# Antibody mutations against an HPt domain-containing protein

The target was an HPt domain-containing protein from Parvularculaceae: MALIDVHHLNQYVAGDRALRDEILAIYEQQVETWAEVLNPMANDTAWRDAAHALKGASRGVGAWEIGQICEEAEGMIGPEASLDDRADALNRLRDVVRATINEVRRLRQS

The starting antibody Fv, numbered sequentially along each chain, was: VH: EVQLVESGGGLVQPGGSLRLSCAASGFPVSVLDMSWVRQAPGKGLEWVSVISNDGSTSYADSVKGRFTISRHNSKNTLYLQMNSLRAEDTAVYYCARDIFGSYVWGQGTTVTVSS VL: DIVMTQSPSFLSASVGDRVTITCRASQGIYFEVAWYQQKPGKAPKLLIYAAKNLQSGVPSRFSGSGSGTEFTLTISSLQPEDFATYYCQQTFDTSRLTFGQGTKLEIK

Modelled complex:
Amino acid sequence: MALIDVHHLNQYVAGDRALRDEILAIYEQQVETWAEVLNPMANDTAWRDAAHALKGASRGVGAWEIGQICEEAEGMIGPEASLDDRADALNRLRDVVRATINEVRRLRQS
Amino acid sequence: EVQLVESGGGLVQPGGSLRLSCAASGFPVSVLDMSWVRQAPGKGLEWVSVISNDGSTSYADSVKGRFTISRHNSKNTLYLQMNSLRAEDTAVYYCARDIFGSYVWGQGTTVTVSS
Amino acid sequence: DIVMTQSPSFLSASVGDRVTITCRASQGIYFEVAWYQQKPGKAPKLLIYAAKNLQSGVPSRFSGSGSGTEFTLTISSLQPEDFATYYCQQTFDTSRLTFGQGTKLEIK
């Protein structure tokens, strides 16, 4: 599975490369910042809000795997949610985010 | 280069109507959130309206029911139809493009509502 | 609506001074704040997005910080071209954006 679905992204920006690169640059900052908010110790509202925001931004640019992990994380609230579940989701997310950011930087340079 | 050029401002009597245009270049207006923001003389910035990339719209309470935001994708132009104008609508009107809270602004067009 | 309250409303400072402008949100908005500079007769110019990210082409003497409900814009060494009005904007509720009332920065 591609880290960024380039076909989706190109359709979204109507083939405008300058717009694509601008969106990807701002997406990179959004991902890094929301990932810092996504803390296993966060209250349910902060955890859900961060997961939801990152899910939406990621699906917008075609980062489907980040979107899927965030959808799973978004539901890790309430009395049955555990620190272990959140930590596991965050570990998975960290690996995919790192790889995705590297791909974003590569696409902006190509 | 990204540019937003507003036009259609002018002097209008209370109760009148005016349509503002925002011609965009360097990006398609259909793919991003677009907003109108106004600034009354000597005052701060006031958000007026947004049209989202999916076509949904939202309005400030002060203009709801009187103003309509729209866009024409093949002309790459954003519009603000302003009806039932009041003196308090006097302002410079800016259009703005929004990418995850990063605005790019036009130069503004002035609307004066006066008898 | 999310109310953004800036302080001070007016600031007098000298070239070379370090200047801090504060913006407080009426609810938690995480990092979703932008800062703008506006000179008389001109459109606002973006300085900072997402609380801390410097817009391309903006001098490094500008910086942003904060999260949750309290945010700051700092100019580390004031230059003559920095005398302007500064606005914060919340970008968390994208269906009802709101601005701070502005801070006018004048030469002492």
């Amino acid at each position: 599975m591609a880290l960024i679905d380039v076909h989706h992204l190109n359709q979204y920006v109507a083939g405008d490369r300058a717009l694509r690169d601008e969106i990807l640059a701002i997406y990179e900052q959004q991902v890094e910042t929301w990932a810092e908010v996504l803390n296993p110790m966060a209250n349910d509202t902060a955890w859900r809000d961060a997961a939801h925001a990152l899910k939406g931004a990621s699906r917008g640019v075609g980062a489907w795997e980040i979107g899927q992990i965030c959808e799973e994380a978004e539901g890790m609230i309430g009395p049955e949610a555990s620190l272990d579940d959140r930590a596991d989701a965050l570990n998975r997310l960290r690996d995919v985010v790192r790889a995705t950011i590297n791909e974003v930087r590569r696409l902006r340079q190509s | 280069e990204v540019q937003l050029v507003e036009s259609g401002g002018g002097l209008v009597q209370p109760g009148g109507s005016l349509r503002l245009s925002c011609a965009a270049s360097g990006f398609p207006v259909s793919v991003l959130d677009m907003s109108w923001v106004r600034q009354a003389p000597g005052k701060g910035l006031e958000w007026v309206s947004v049209i989202s990339n999916d076509g949904s719209t939202s309005y400030a309470d002060s203009v709801k029911g009187r103003f309509t935001i729209s866009r024409h994708n093949s002309k790459n132009t954003l519009y603000l139809q302003m009806n039932s104008l009041r003196a308090e609508d006097t302002a410079v009107y800016y259009c703005a493009r929004d990418i995850f809270g990063s605005y790019v602004w036009g130069q503004g067009t002035t609307v004066t509502v006066s008898s | 609506d999310i109310v953004m309250t800036q302080s001070p409303s007016f600031l007098s400072a000298s070239v070379g001074d370090r200047v801090t402008i504060t913006c407080r949100a009426s609810q938690g908005i995480y990092f979703e704040v932008a800062w703008y500079q506006q000179k008389p007769g001109k459109a606002p110019k973006l300085l900072i997005y997402a609380a801390k990210n410097l817009q391309s082409g903006v001098p490094s003497r500008f910086s942003g910080s904060g999260s949750g409900t309290e945010f700051t814009l700092t100019i580390s060494s004031l230059q003559p071209e920095d005398f302007a009005t500064y606005y914060c904007q919340q970008t968390f509720d994208t269906s009802r954006l709101t601005f701070g009332q502005g801070t006018k920065l004048e030469i002492k």

All structures and binding effects described here were predicted by computer, and none was measured.

## Heavy-chain P to D at position 28; light-chain Y to R at position 30 and Y to F at position 49

Heavy-chain P28 grazed target V13. Light-chain Y30 lay against target W34, V37, A46 and D49, hydrogen-bonding to the last, while framework Y49 rested on target I26.

The variant came out far behind in the prediction and had no reliable pose. Arginine may have suited the largely nonpolar patch poorly, though any of the mutations could have been responsible.

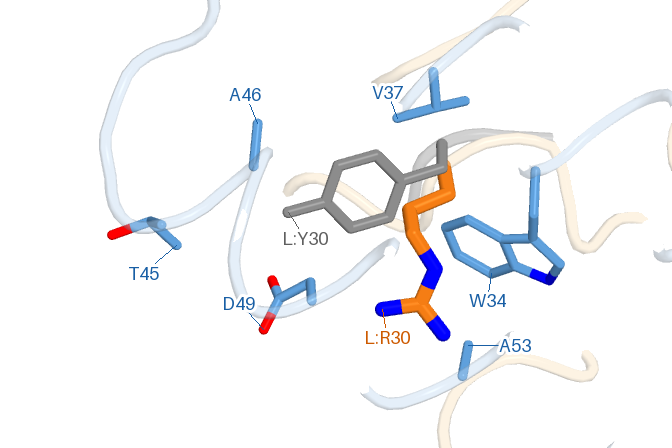
Light-chain Y to R at position 30, overlaid on the parent's pose near target W34, V37 and D49, with the old side chain gray, the new orange and target residues blue. Here and below, any dashes link polar atoms that lie close in one sampled model; the text follows the consensus of the predictions, so the two can differ.

## Heavy-chain S to N at position 102; light-chain Q to K at position 55

Heavy-chain S102, in CDR-H3, only brushed target I26, and light-chain Q55 had no consistent contact.

Predicted binding was stronger, and this became the parent sequence. N102 settled against I26, while K55 just reached target E22. A slightly longer side chain and a complementary charge may both have helped.

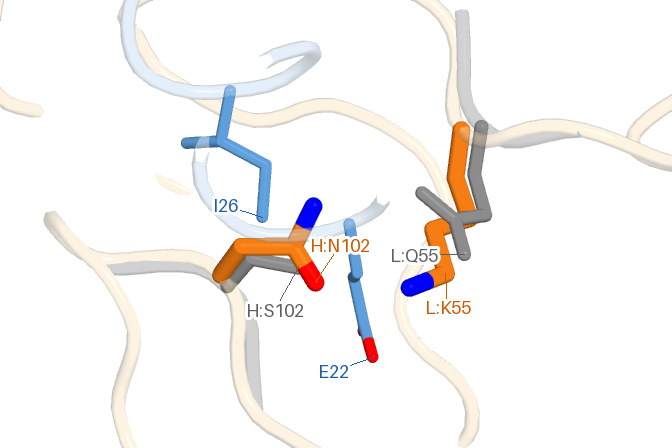
Heavy-chain S to N at position 102 and light-chain Q to K at position 55, with target E22 and I26.

## Heavy-chain P to S at position 28; light-chain Y to Q at position 49

Heavy-chain P28 now leaned on target L19, and light-chain Y49 on target Q29.

By the model, the variant was much less likely to bind. S28 only skimmed target D16, and Q49 target I26 and Q30. Trading two rings for polar side chains probably loosened the fit.

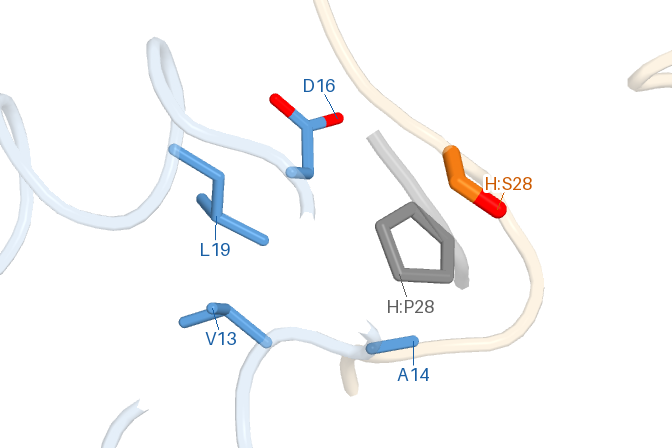
Heavy-chain P to S at position 28, near target D16 and L19.

## Heavy-chain F to W at position 100 and Y to F at position 103; light-chain N to W at position 53

Heavy-chain F100 sat among target I26, Y27, Q30 and A57, its backbone hydrogen-bonded to Q30. Heavy-chain Y103 made no lasting contact, and light-chain N53 touched target Q29.

This variant was superior by the score and replaced the parent sequence. W100 lost the hydrogen bond but added target I23, while F103 stayed off the target. W53 covered target Q29 and E32 and hydrogen-bonded to T33. The larger rings plausibly buried more surface.

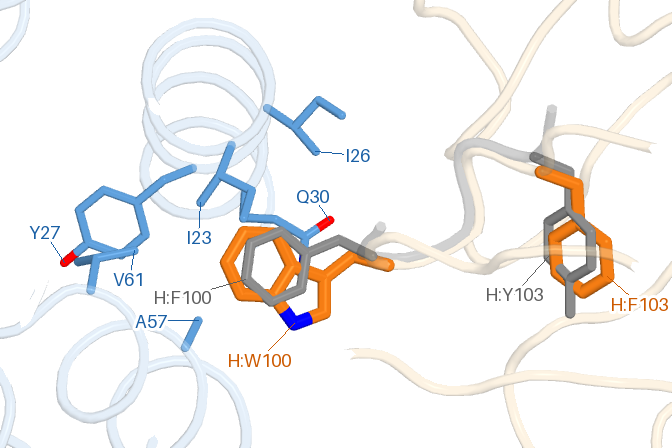
Heavy-chain F to W at position 100 and Y to F at position 103, with target I23, I26, Y27 and A57.

## Heavy-chain N to K at position 102; light-chain Y to I at position 30 and Y to F at position 49

Heavy-chain N102 touched target I26. Light-chain Y30 retained its original contacts, and Y49 met target I26 and Q29, hydrogen-bonding to Q29.

Predicted binding weakened. K102 still met I26, but I30 touched only target D49 and A50, and F49 hardly reached its neighbors. Losing both tyrosines' hydrogen bonds and some packing likely contributed.

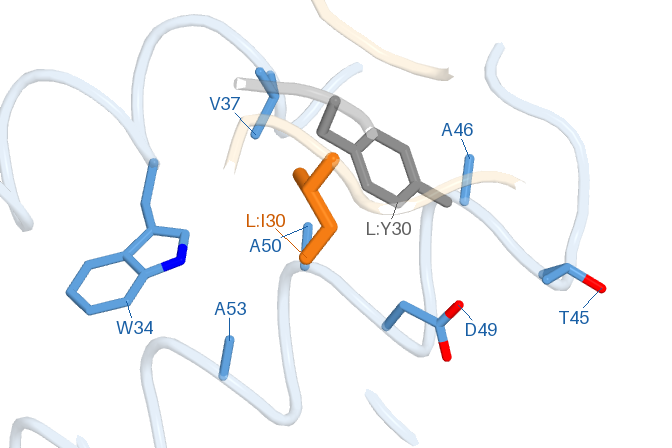
Light-chain Y to I at position 30, near target W34, V37, D49 and A50.

## Heavy-chain G to Y at position 26; light-chain E to Y at position 32 and K to G at position 52

Heavy-chain G26 brushed target D16. Light-chain E32 lay against target W34, and K52 formed a salt bridge with target E36.

The variant was far inferior by the score and could not be placed reliably. Glycine could not keep the salt bridge, and either tyrosine may have crowded its surroundings.

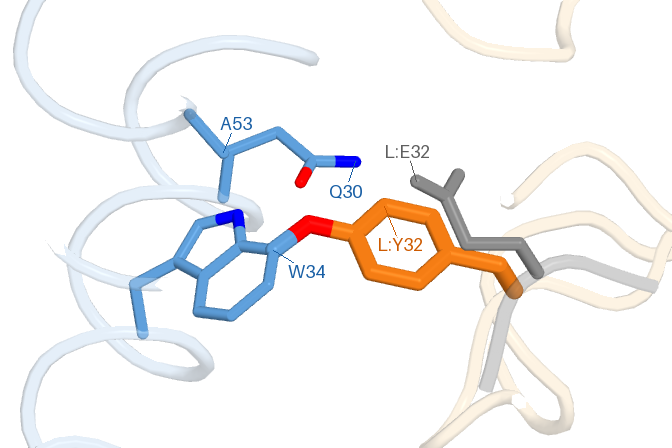
Light-chain E to Y at position 32, near target Q30, W34 and A53.

## Heavy-chain S to N at position 58; light-chain F to P at position 31 and W to N at position 53

Heavy-chain S58 had no regular partner. Light-chain F31 covered target T33, W34 and V37, while W53 met target Q29, E32 and T33.

The prediction put this variant behind. N58 remained uninvolved, P31 lost target V37, and light-chain N53 lost target E32. Neighboring Y30 also gave up its hydrogen bond to target D49, suggesting that proline disturbed CDR-L1.

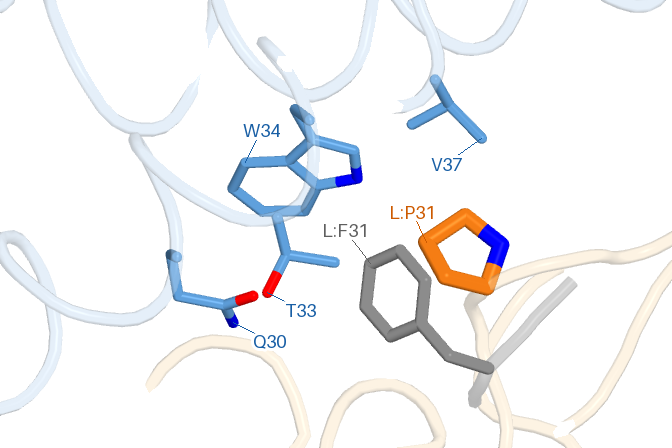
Light-chain F to P at position 31, beside target T33, W34 and V37.

## Heavy-chain V to W at position 31 and R to F at position 97; light-chain E to M at position 32

Heavy-chain V31 touched target Y12, and R97 formed a salt bridge with target E22. Light-chain E32 rested on target W34.

Predicted binding was much stronger, making this the parent sequence. In a shifted pose, W31 spanned target L9, Y12, V13 and I23 and hydrogen-bonded to the backbone of G60. F97 only grazed target L19, while M32 lay against target T33 and W34. Filling the hydrophobic patch with tryptophan probably helped outweigh the lost salt bridge.

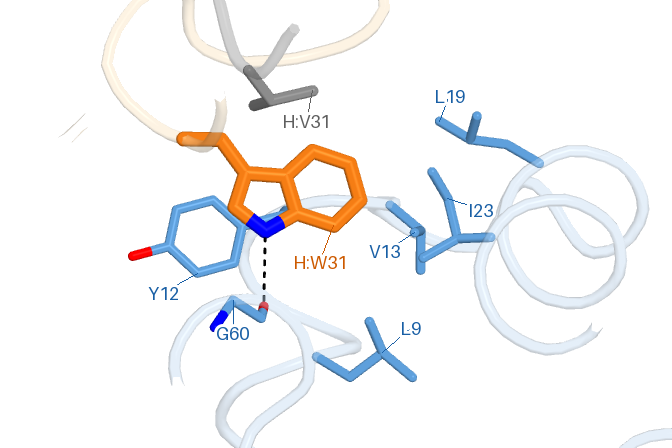
Heavy-chain V to W at position 31, among target L9, Y12, V13, I23 and G60.

## Heavy-chain N to G at position 102; light-chain M to L at position 32 and Y to A at position 49

Heavy-chain N102 met target I26. Light-chain M32 touched target T33 and W34, and Y49 covered target A25, I26 and Q29.

The model found binding far less likely and gave no dependable pose. Glycine and alanine presumably left too little side chain to cover I26.

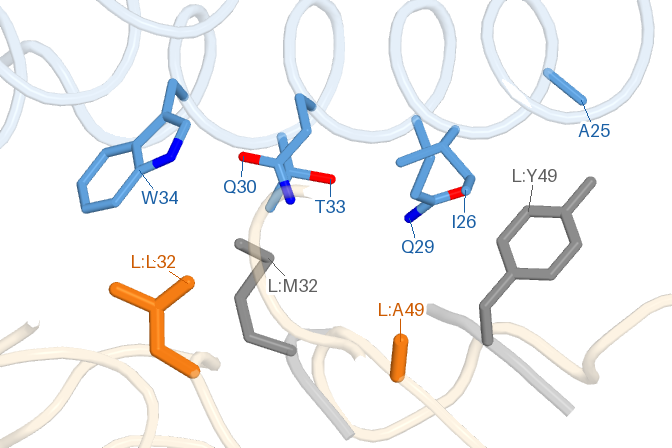
Light-chain M to L at position 32 and Y to A at position 49, near target I26, Q29, T33 and W34.

## Heavy-chain P to Q at position 28 and N to I at position 53

Heavy-chain P28 rested on target Y12, and heavy-chain N53 skimmed target G56.

The variant was inferior by the score. Q28 kept Y12 and added a backbone hydrogen bond to it, while I53 had no stable contact. The pose shifted, however, and light-chain Y30 and M32 both left target T33, which may have offset that gain.

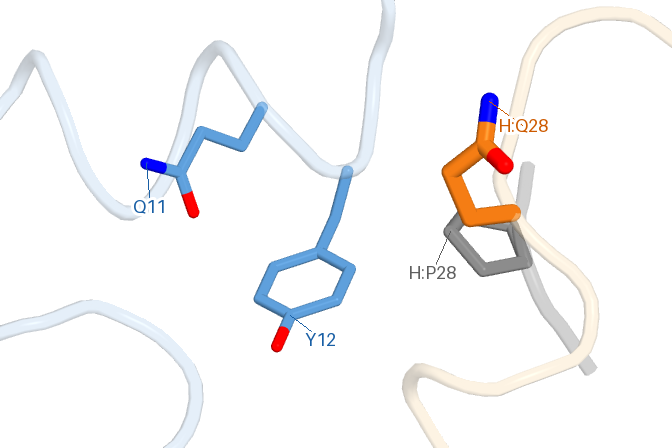
Heavy-chain P to Q at position 28, beside target Q11 and Y12.

## Heavy-chain W to V at position 100 and N to W at position 102; light-chain K to Y at position 55

Heavy-chain W100 nestled among target I26, Y27, Q30, A57 and V61, with N102 also on I26. Light-chain K55 now formed a salt bridge with target E22.

Predicted binding fell sharply, leaving no trustworthy pose. Valine probably underfilled the pocket, and tyrosine could not supply lysine's charge.

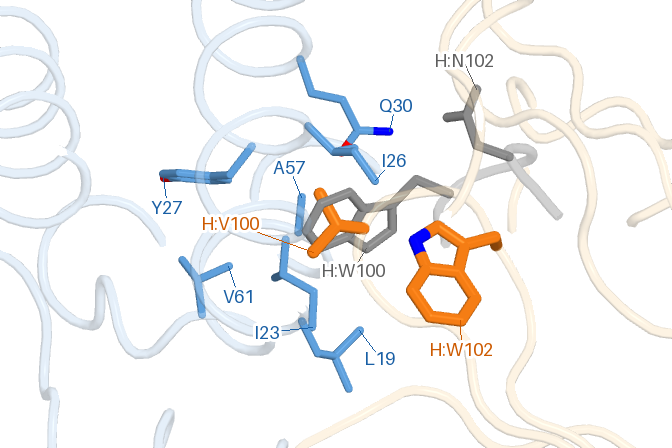
Heavy-chain W to V at position 100 and N to W at position 102, near target I26, Y27 and V61.

## Heavy-chain I to Q at position 99; light-chain Y to A at position 49

Heavy-chain I99 pressed against target I23 and I26, and light-chain Y49 against target A25, I26 and Q29.

This variant finished far behind in the prediction, its placement uncertain. Both mutations removed nonpolar surface beside I26, a likely cause.

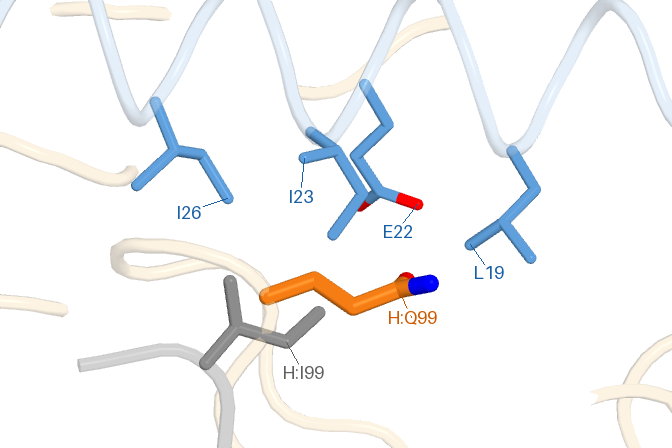
Heavy-chain I to Q at position 99, overlaid on the parent's pose near target I23 and I26.

## Heavy-chain W to F at position 31; light-chain Y to F at position 49 and F to M at position 92

Heavy-chain W31 filled the patch around target Y12. Light-chain Y49 covered target A25, I26 and Q29, and F92 met target W34.

Binding was less likely, by the model. Heavy-chain F31 kept only target Y12 and I23, lacking tryptophan's reach and hydrogen-bond donor. F49 preserved its contacts, but M92 only brushed W34, and the salt bridge to target E22 disappeared. These losses probably added up.

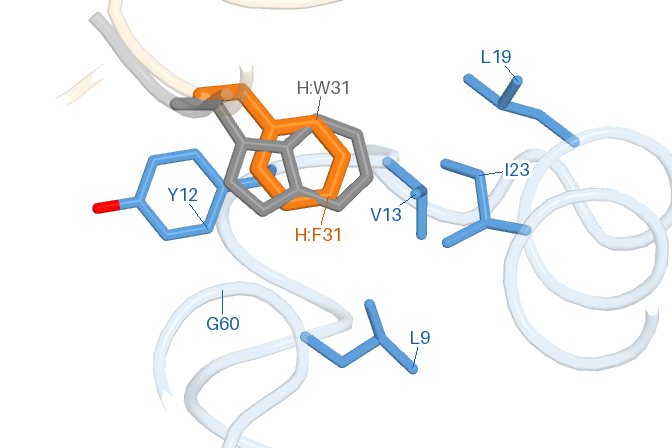
Heavy-chain W to F at position 31, among target L9, Y12, V13 and I23.

## Heavy-chain W to N at position 31; light-chain A to T at position 50

Heavy-chain W31 reached from target L9 to I23 and G60, while light-chain A50 touched target Q29.

Predicted binding was much weaker. The pose moved, and T50 met target T33 and hydrogen-bonded to Q30, but N31 retained only target Y12. Asparagine was probably too small and polar for this patch.

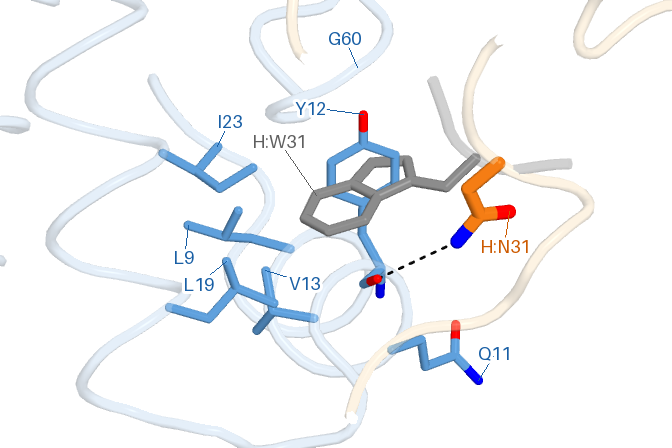
Heavy-chain W to N at position 31, near target L9, Y12, V13 and I23.

## Heavy-chain W to I at position 31 and W to M at position 100; light-chain K to Y at position 55

Heavy-chain W31 and W100 occupied the sites around target Y12 and Y27, respectively, and light-chain K55 paired with target E22.

The variant was greatly inferior by the score, and no convincing pose emerged. Hydrophobic side chains without large rings may have been insufficient, although the lost charge could also have mattered.

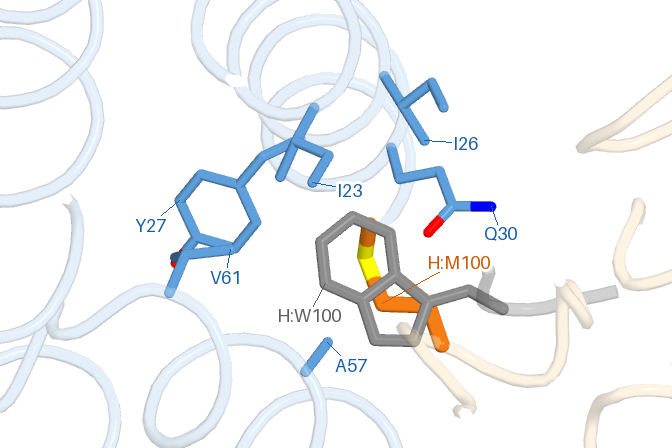
Heavy-chain W to M at position 100, near target I26, Y27, A57 and V61.

## The final design and what the target wants

The best design came out far ahead of the start in the prediction, with a confidently modelled interface. It carried heavy-chain W31, F97, W100, N102 and F103, plus light-chain M32, W53 and K55: VH: EVQLVESGGGLVQPGGSLRLSCAASGFPVSWLDMSWVRQAPGKGLEWVSVISNDGSTSYADSVKGRFTISRHNSKNTLYLQMNSLRAEDTAVYYCAFDIWGNFVWGQGTTVTVSS VL: DIVMTQSPSFLSASVGDRVTITCRASQGIYFMVAWYQQKPGKAPKLLIYAAKWLKSGVPSRFSGSGSGTEFTLTISSLQPEDFATYYCQQTFDTSRLTFGQGTKLEIK

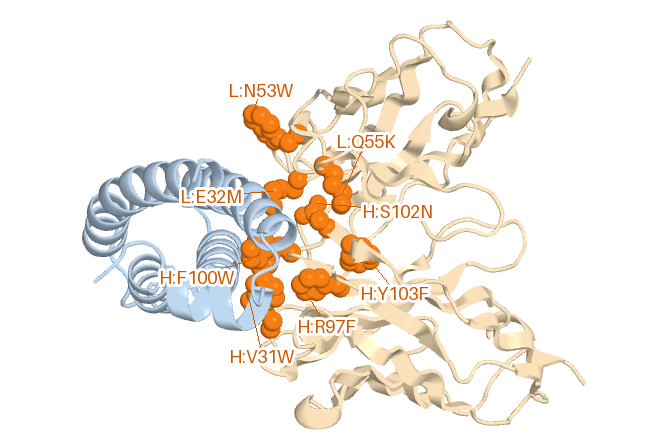
The final complex, with the target pale blue, the binder pale orange and side chains that differ from the start as orange spheres.

The predictions favored two large aromatic anchors on the heavy chain: W31 against target L9, Y12, V13 and I23, and W100 among target I26, Y27, Q30, A57 and V61. Hydrophobic I99 and modestly sized N102 helped cover target I26.

On the light chain, they favored Y49 and W53 around target Q29, positive K55 opposite target E22, and largely nonpolar Y30, M32 and F92 along the stretch from target T33 to V37.

Shrinking either anchor, or replacing heavy-chain P28 or light-chain Y30 or Y49, always accompanied weaker predicted binding. Because mutations were never tested singly, these are leads on what to avoid, with each position's share uncertain.